Fitting a minibinder to a LytTR domain

A surface that mixes exposed strands, greasy side chains and charges of both signs sets a partner three tasks: satisfy backbone hydrogen bonds, cover nonpolar groups and place each charge among suitable neighbours. Our target presents such a surface. It is a LytTR family DNA-binding domain-containing protein from an unclassified Nesterenkonia, possibly just one domain of it. All structures and binding effects here are inferred by computation, not measured.

Target: MQKDGRTMLVDGDSIVYASAARGYSSLKLGDERVLVSFSLNELERRLQGHFFRVHRSYLVNLRYVRELVPDFRGALVLVMNDRQRSRVEVSRRHARELRRRLGV

Starting binder: MSEEDIERVRELIEQLEELFNKPKSELSEEEIERIIRLLSQLNRILEPKGLGLIGAAWRDDDDPNDRWRLRFAINPPSQ

This is the structural model for those sequences.
């Protein structure tokens, strides 16, 4: 099934967001997810620019933010501008700075 | 990169491709842990050379027959 046995180069700016998992991180990259062996702290240092930590478990690319909405409890959720409309929770700690960065 | 680094990278990629040679739904927890370790070894060699982040990719569509594949994620060159 898989025809591509060679690795392809991927622009870091195409990463939609990263999430923490046990012992690794998961990147959302277009329509794919990518498991990498780096922590979110390491990714945050390497993926500077438009990336912003919105939760201890989430690092988002602000260029891909579609909207910021409250959930039923009043907590903030980012809806990302990928095809899957990924939803990413924003911690209260990060919400004020996030709003400032987004101009909302 | 040295000839030694090139040969080591080739060996690591071959081991990863062997693990990817079945659907992602059939990978055991032990196999996933091995994939993570192999990726860590690859990134130790490649990251100091400025070659970016390497990872194991799958489609975000819940297809149980999808297979993992290698992806290089490159940080923009902004210094």

This 79-residue binder meets the target mainly through its second helix, two strands and the loop between those strands. Replacements are always in the binder. Each mutant is made from and compared with the current lead, initially the starting design.

Problem: What does G55I/I74L, one replacement in each strand, do?

Solution: It is predicted to be strongly deleterious. Gly55 lies against the target's Val34, Leu35 and Val36, while Ile74 grazes the stretch from Leu9 to Gly12. The mutant cannot be placed reliably. Isoleucine may crowd the space beside Gly55, but neither replacement is tested alone.

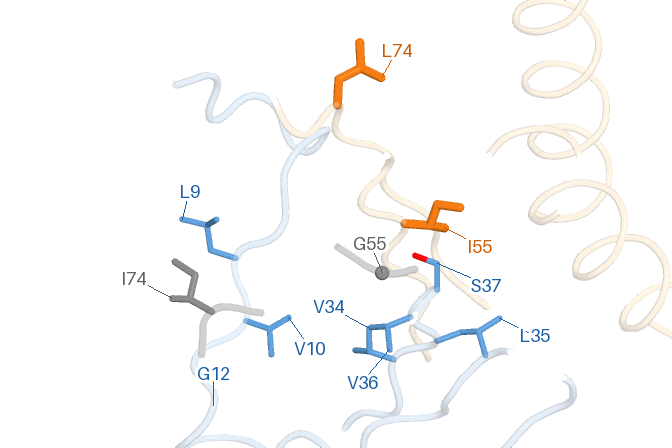
G55I/I74L near the target's Val10, Val34 and Leu35, with old side chains gray, new ones orange and target residues blue. In every panel, a dashed line is a polar contact in that particular model; some don't hold up in repeat predictions, and the text doesn't count them.

Problem: How does R69E, a charge reversal in the second strand, fare?

Solution: Predicted affinity is much lower. Arg69 forms a salt bridge with the target's Glu32, whereas Glu69 finds no lasting partner. An attraction has probably become a repulsion.

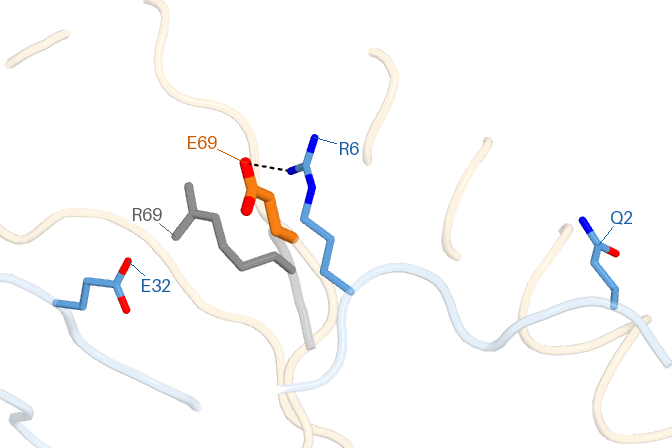
R69E beside the target's Arg6 and Glu32.

Problem: What about R69A, together with P76S in the tail?

Solution: This pair is expected to hurt. Ala69 cannot bridge to the target's Glu32. Ser76 only brushes the target's Arg46, and a new contact between binder Ala57 and target Val34 does not compensate. The lost bridge is a plausible cause, consistent with R69E, though P76S may contribute.

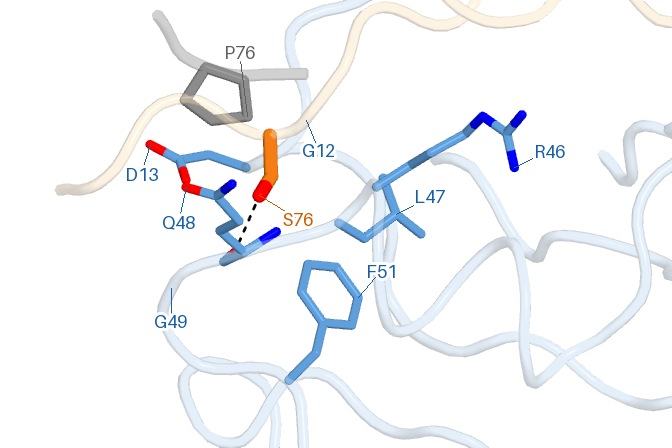
P76S near the target's Asp13 and Arg46.

Problem: What follows from D60K, in the loop after the first strand?

Solution: The mutant underperforms badly in silico. Asp60 makes salt bridges with the target's Lys28 and Arg33, plus a backbone hydrogen bond with Asp31. With lysine, no dependable arrangement emerges, presumably because a positive charge now faces two others.

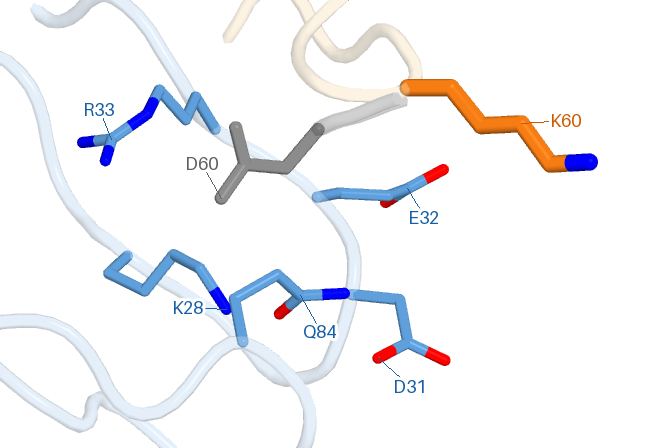
D60K, laid onto the earlier pose, with the target's Lys28, Asp31 and Arg33.

Problem: How does E47D/D60E, which shortens a helix acid and lengthens the loop acid, compare?

Solution: Predicted affinity is lower. The salt bridges survive, but Asp47 no longer nestles against the target's Arg46, and Glu60 loses its fit against Glu32. Length seems to matter as well as charge, at one position or both.

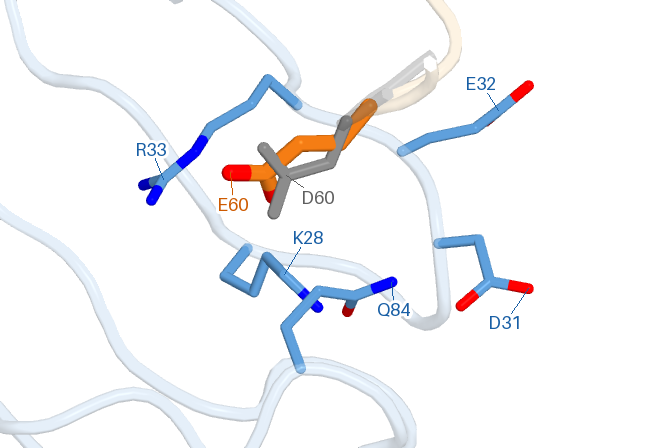
D60E among the target's Lys28, Glu32 and Arg33.

Problem: What is the effect of I54P/A56V in the first strand?

Solution: It is predicted to be deleterious. Val56 keeps alanine's backbone hydrogen bond with the target's Leu35, and Pro54, like isoleucine, makes only glancing contact. Binder Asp60 and Ala73 even gain contacts, so the interface offers no clear explanation. Proline, lacking a backbone NH, may disturb the strand.

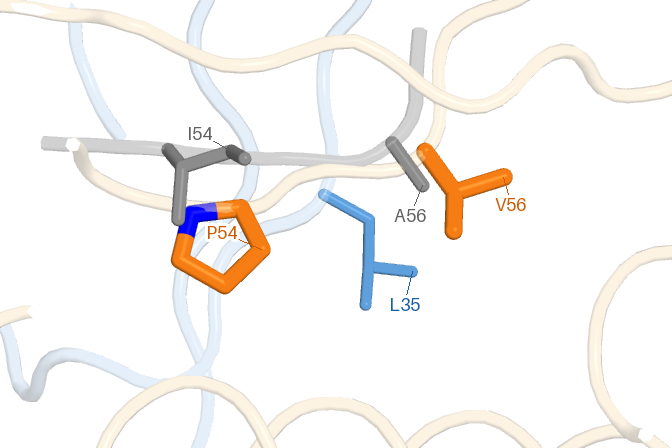
I54P/A56V with the target's Leu35.

Problem: And A56G on its own?

Solution: It is expected to hurt greatly, and the model no longer settles on a binding arrangement. Glycine could in principle make the same backbone bond with the target's Leu35, so its extra flexibility may be the trouble.

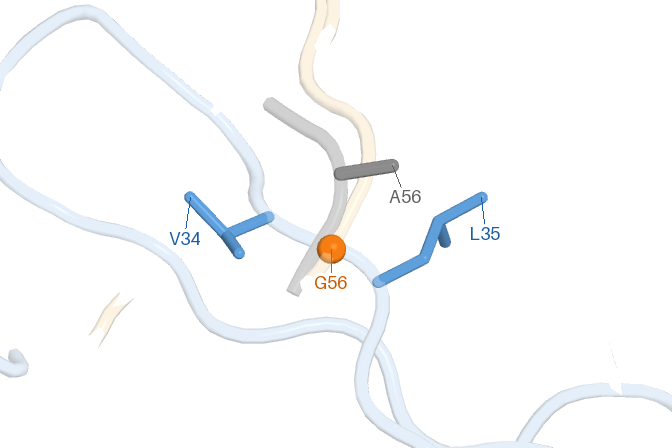
A56G beside the target's Val34 and Leu35.

Problem: What happens with I74E in the second strand?

Solution: The mutant outperforms in silico and becomes the current lead. The binder shifts, so position 74 skims the target's Thr7, Met8 and Leu9 instead of Leu9 through Gly12, and binder Asp60 reaches target Gln84. Glu74 makes no salt bridge, and these light contacts do not readily account for the gain.

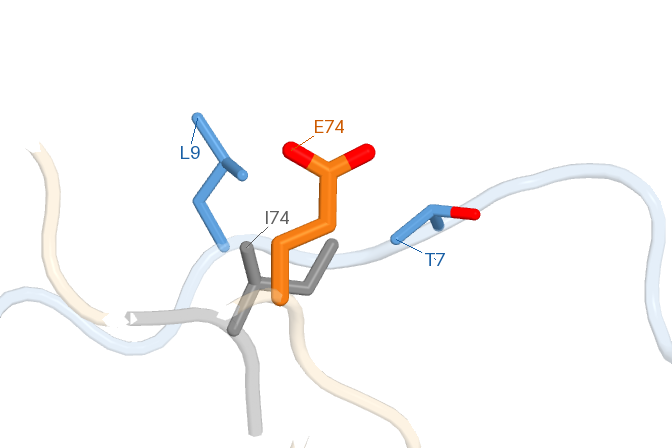
I74E near the target's Thr7 and Leu9, with the old binder laid onto the new pose.

Problem: How does E29F/E47P, in the second helix, perform?

Solution: Predicted affinity falls sharply, with no trustworthy placement on the target. Glu29 pairs with the target's Arg22, and Glu47 with Arg46 while touching Phe38. Both charges disappear, and proline may also break the helix; the effects cannot be separated.

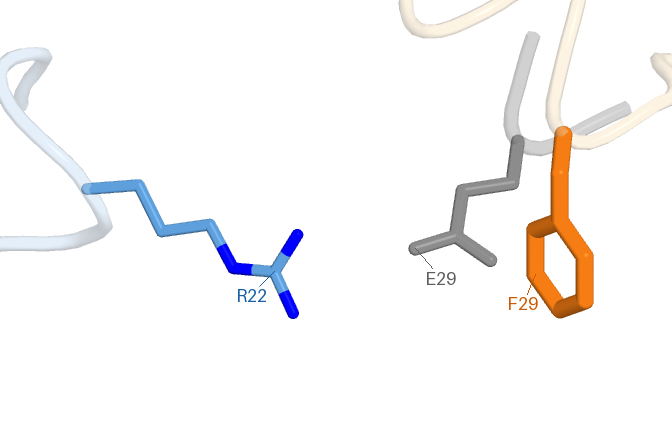
E29F, laid onto the earlier pose, with the target's Arg22.

Problem: What comes of I36V/W58R, in the second helix and first strand?

Solution: It is predicted to be deleterious. Val36 keeps the target's Tyr24 but no longer reaches Leu35. Arg58 retains the backbone bond with the target's Arg33, but gives up tryptophan's cover of Val34 and Leu35 and brings like charges together. Binder Glu29 also loses its salt bridge. Exposing Leu35 from both sides may be costly.

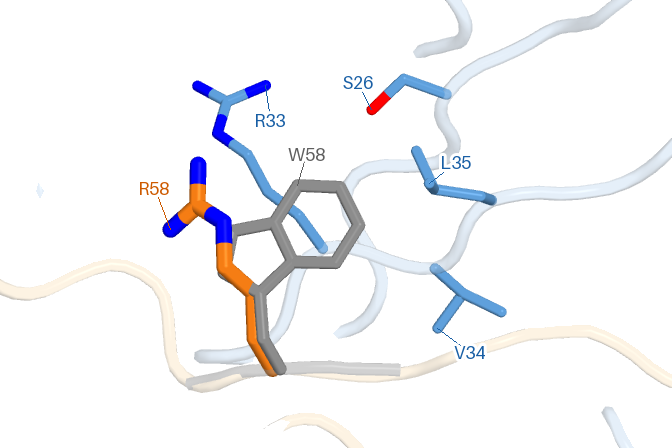
W58R beside the target's Arg33, Val34 and Leu35.

Problem: What does S40R/N43Q do on neighbouring turns of the second helix?

Solution: It is expected to help, and both replacements join the current lead. Arg40 rests against the target's Ser37, which serine hardly reached. Gln43 trades asparagine's hydrogen bond with Ser37 for contact with Phe38. The binder shifts, bringing its Leu53 to the target's Leu43. Longer side chains may fill this gap better, though the credit cannot be divided.

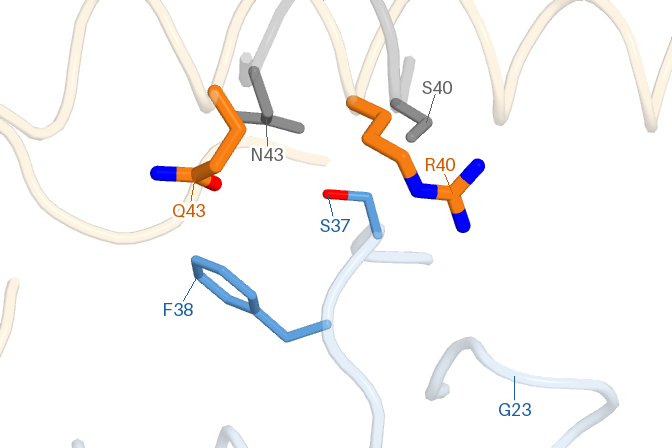
S40R/N43Q with the target's Ser37 and Phe38.

Problem: What about R71Y in the second strand?

Solution: Predicted affinity is higher, so Tyr71 is carried forward. Arginine's salt bridge with the target's Glu32 gives way to a ring lying against Leu29 and Val34. In the shifted complex, binder Leu53 exchanges target Leu43 for Val10, while Asn75 and Pro76 meet target Met8 and Leu9, respectively. Nonpolar burial plausibly outweighs the bridge, especially as binder Arg69 still pairs with Glu32.

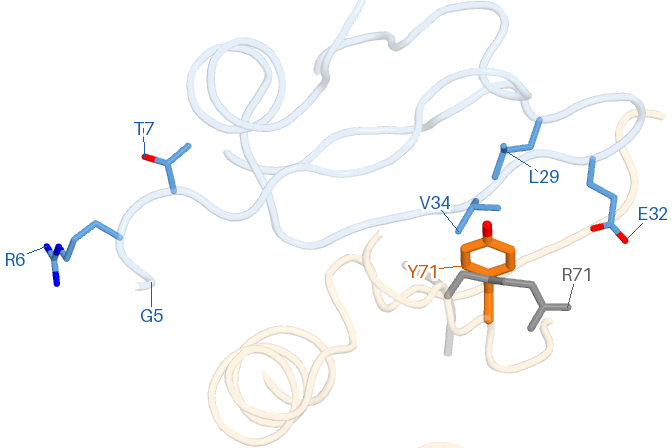
R71Y among the target's Leu29, Glu32 and Val34.

Problem: How does A73I, further along that strand, fare?

Solution: It is predicted to be neutral, and the current lead stays. Isoleucine reaches the target's Val10 and Leu29, where alanine has no stable contact. The binder moves, gaining contacts at target Tyr24, Ser37 and Arg46. However, binder Leu53 leaves Val10, Trp58 loses its backbone bond, and Glu33 parts from target Arg22. Gains and losses appear to cancel.

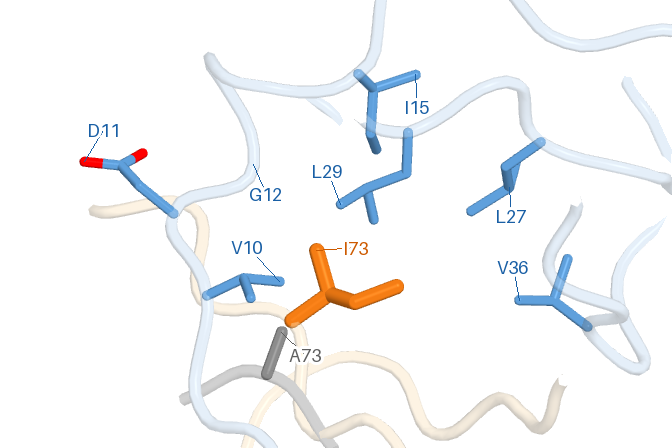
A73I near the target's Val10 and Leu29, with the old binder laid onto the new pose.

Problem: What does the isomeric replacement L53I do in the first strand?

Solution: It underperforms in silico. Leucine touches the target's Val10, Leu27, Val36 and Phe38; isoleucine keeps only Val36 and Phe38. The binder's tail also loses contact with target Met8, Val10 and Asp11. Branching nearer the backbone probably fits this hollow less well.

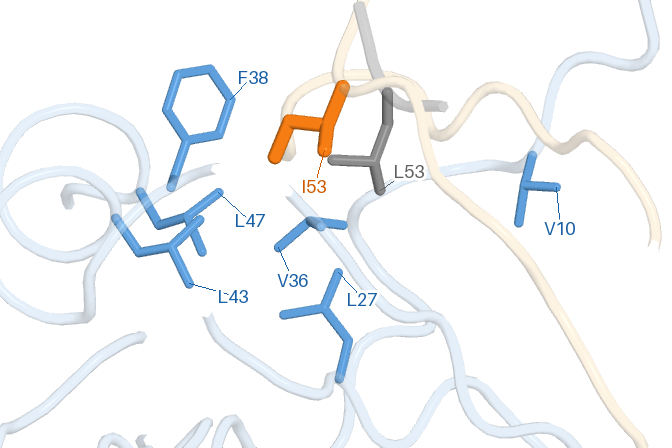
L53I among the target's Val10, Leu27, Val36 and Phe38.

Problem: What is the result of W58R/R59L in the first strand?

Solution: Predicted affinity is far lower, and the binder's position becomes uncertain. Trp58 covers the target's Arg33, Val34 and Leu35, whereas Arg59 merely skirts Asp31 and Glu32. Losing the ring is the likelier cause, but R59L also removes a positive charge near two acids.

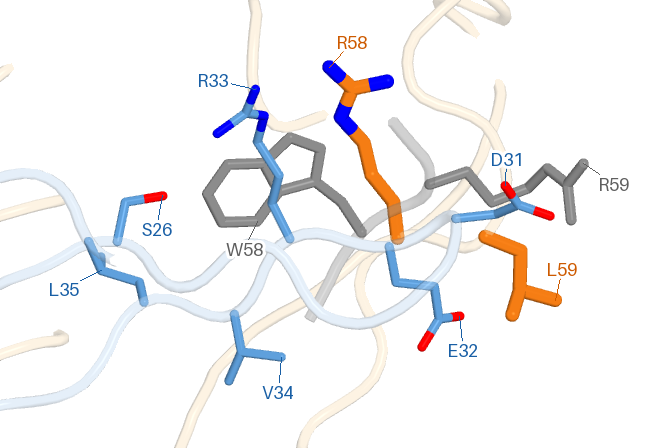
W58R/R59L, laid onto the earlier pose, with the target's Asp31 through Leu35.

Problem: And A57V/W58R, in the same strand?

Solution: This is expected to hurt severely, again leaving no credible complex. Ala57 sits lightly against the target's Glu32 through Val34, where valine might be crowded. Every mutant containing W58R underperforms in silico, which casts suspicion on it, although it never appears alone.

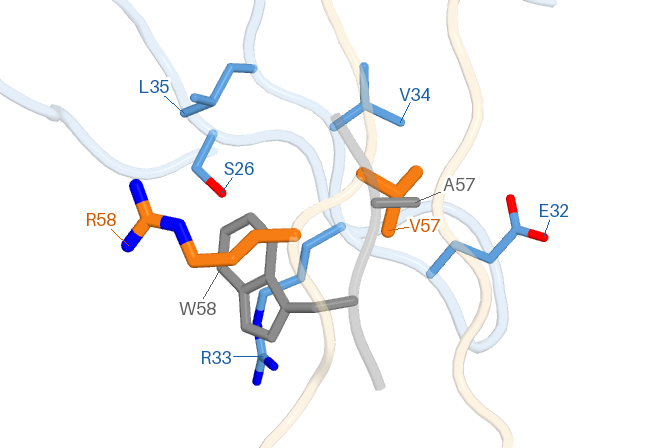
A57V/W58R beside the target's Glu32, Arg33, Val34 and Leu35.

Problem: What happens when A73I is combined with the loop replacement D63R?

Solution: The combination is predicted to be deleterious. Ile73 again meets the target's Val10 and Leu29 and the binder shifts, now costing Trp58 both its backbone bond and its side-chain contact with target Arg33. Since A73I alone is predicted to be neutral, D63R is implicated. Neither Asp63 nor Arg63 steadily touches the target, so its effect may be indirect.

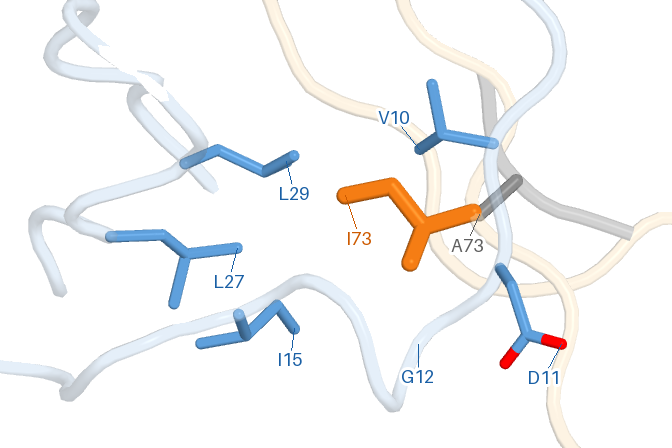
A73I near the target's Val10, Leu27 and Leu29, with the old binder laid onto the new pose.

The best design overall is S40R/N43Q/R71Y/I74E. It greatly outperforms the starting binder in silico, and its interface is modelled with confidence.

Final binder: MSEEDIERVRELIEQLEELFNKPKSELSEEEIERIIRLLRQLQRILEPKGLGLIGAAWRDDDDPNDRWRLYFAENPPSQ

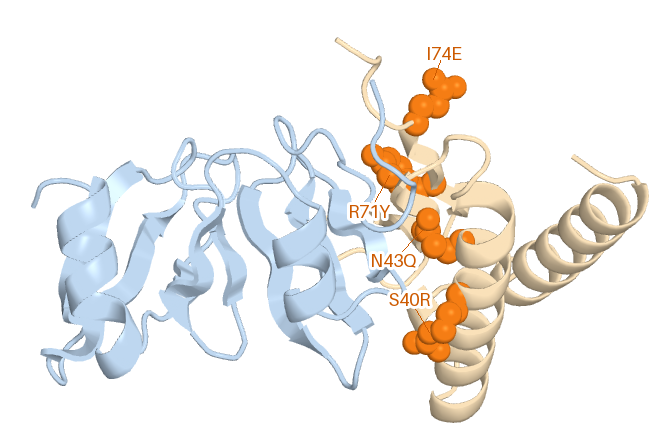
The final complex, with target pale blue, binder pale orange and side chains that differ from the start as orange spheres.

What does this target want? The predictions favor a binder strand paired with the target's Arg33 and Leu35 through the backbones of Trp58 and Ala56, with nonpolar cover around it. Leu53 fills the hollow by target Val10, Leu27, Val36 and Phe38; Trp58 and Ile36 shelter target Leu35; and Tyr71 covers target Leu29 and Val34. Around this core, they favor matched charges: Asp60 facing target Lys28 and Arg33, Arg69 facing Glu32, and Glu47 facing Arg46. The long polar pair Arg40 and Gln43 suits target Ser37 and Phe38, and Glu74 is preferred to isoleucine for reasons that remain unclear.

The predictions disfavor charge reversal at binder positions 60 and 69, glycine at 56 and isoleucine at 53. Less certainly, because they come only in pairs, they disfavor arginine at 58 or 63, bulk at 55, and proline at 47 or 54. Added bulk at 73 brings no predicted gain, apparently because its new contacts displace existing ones.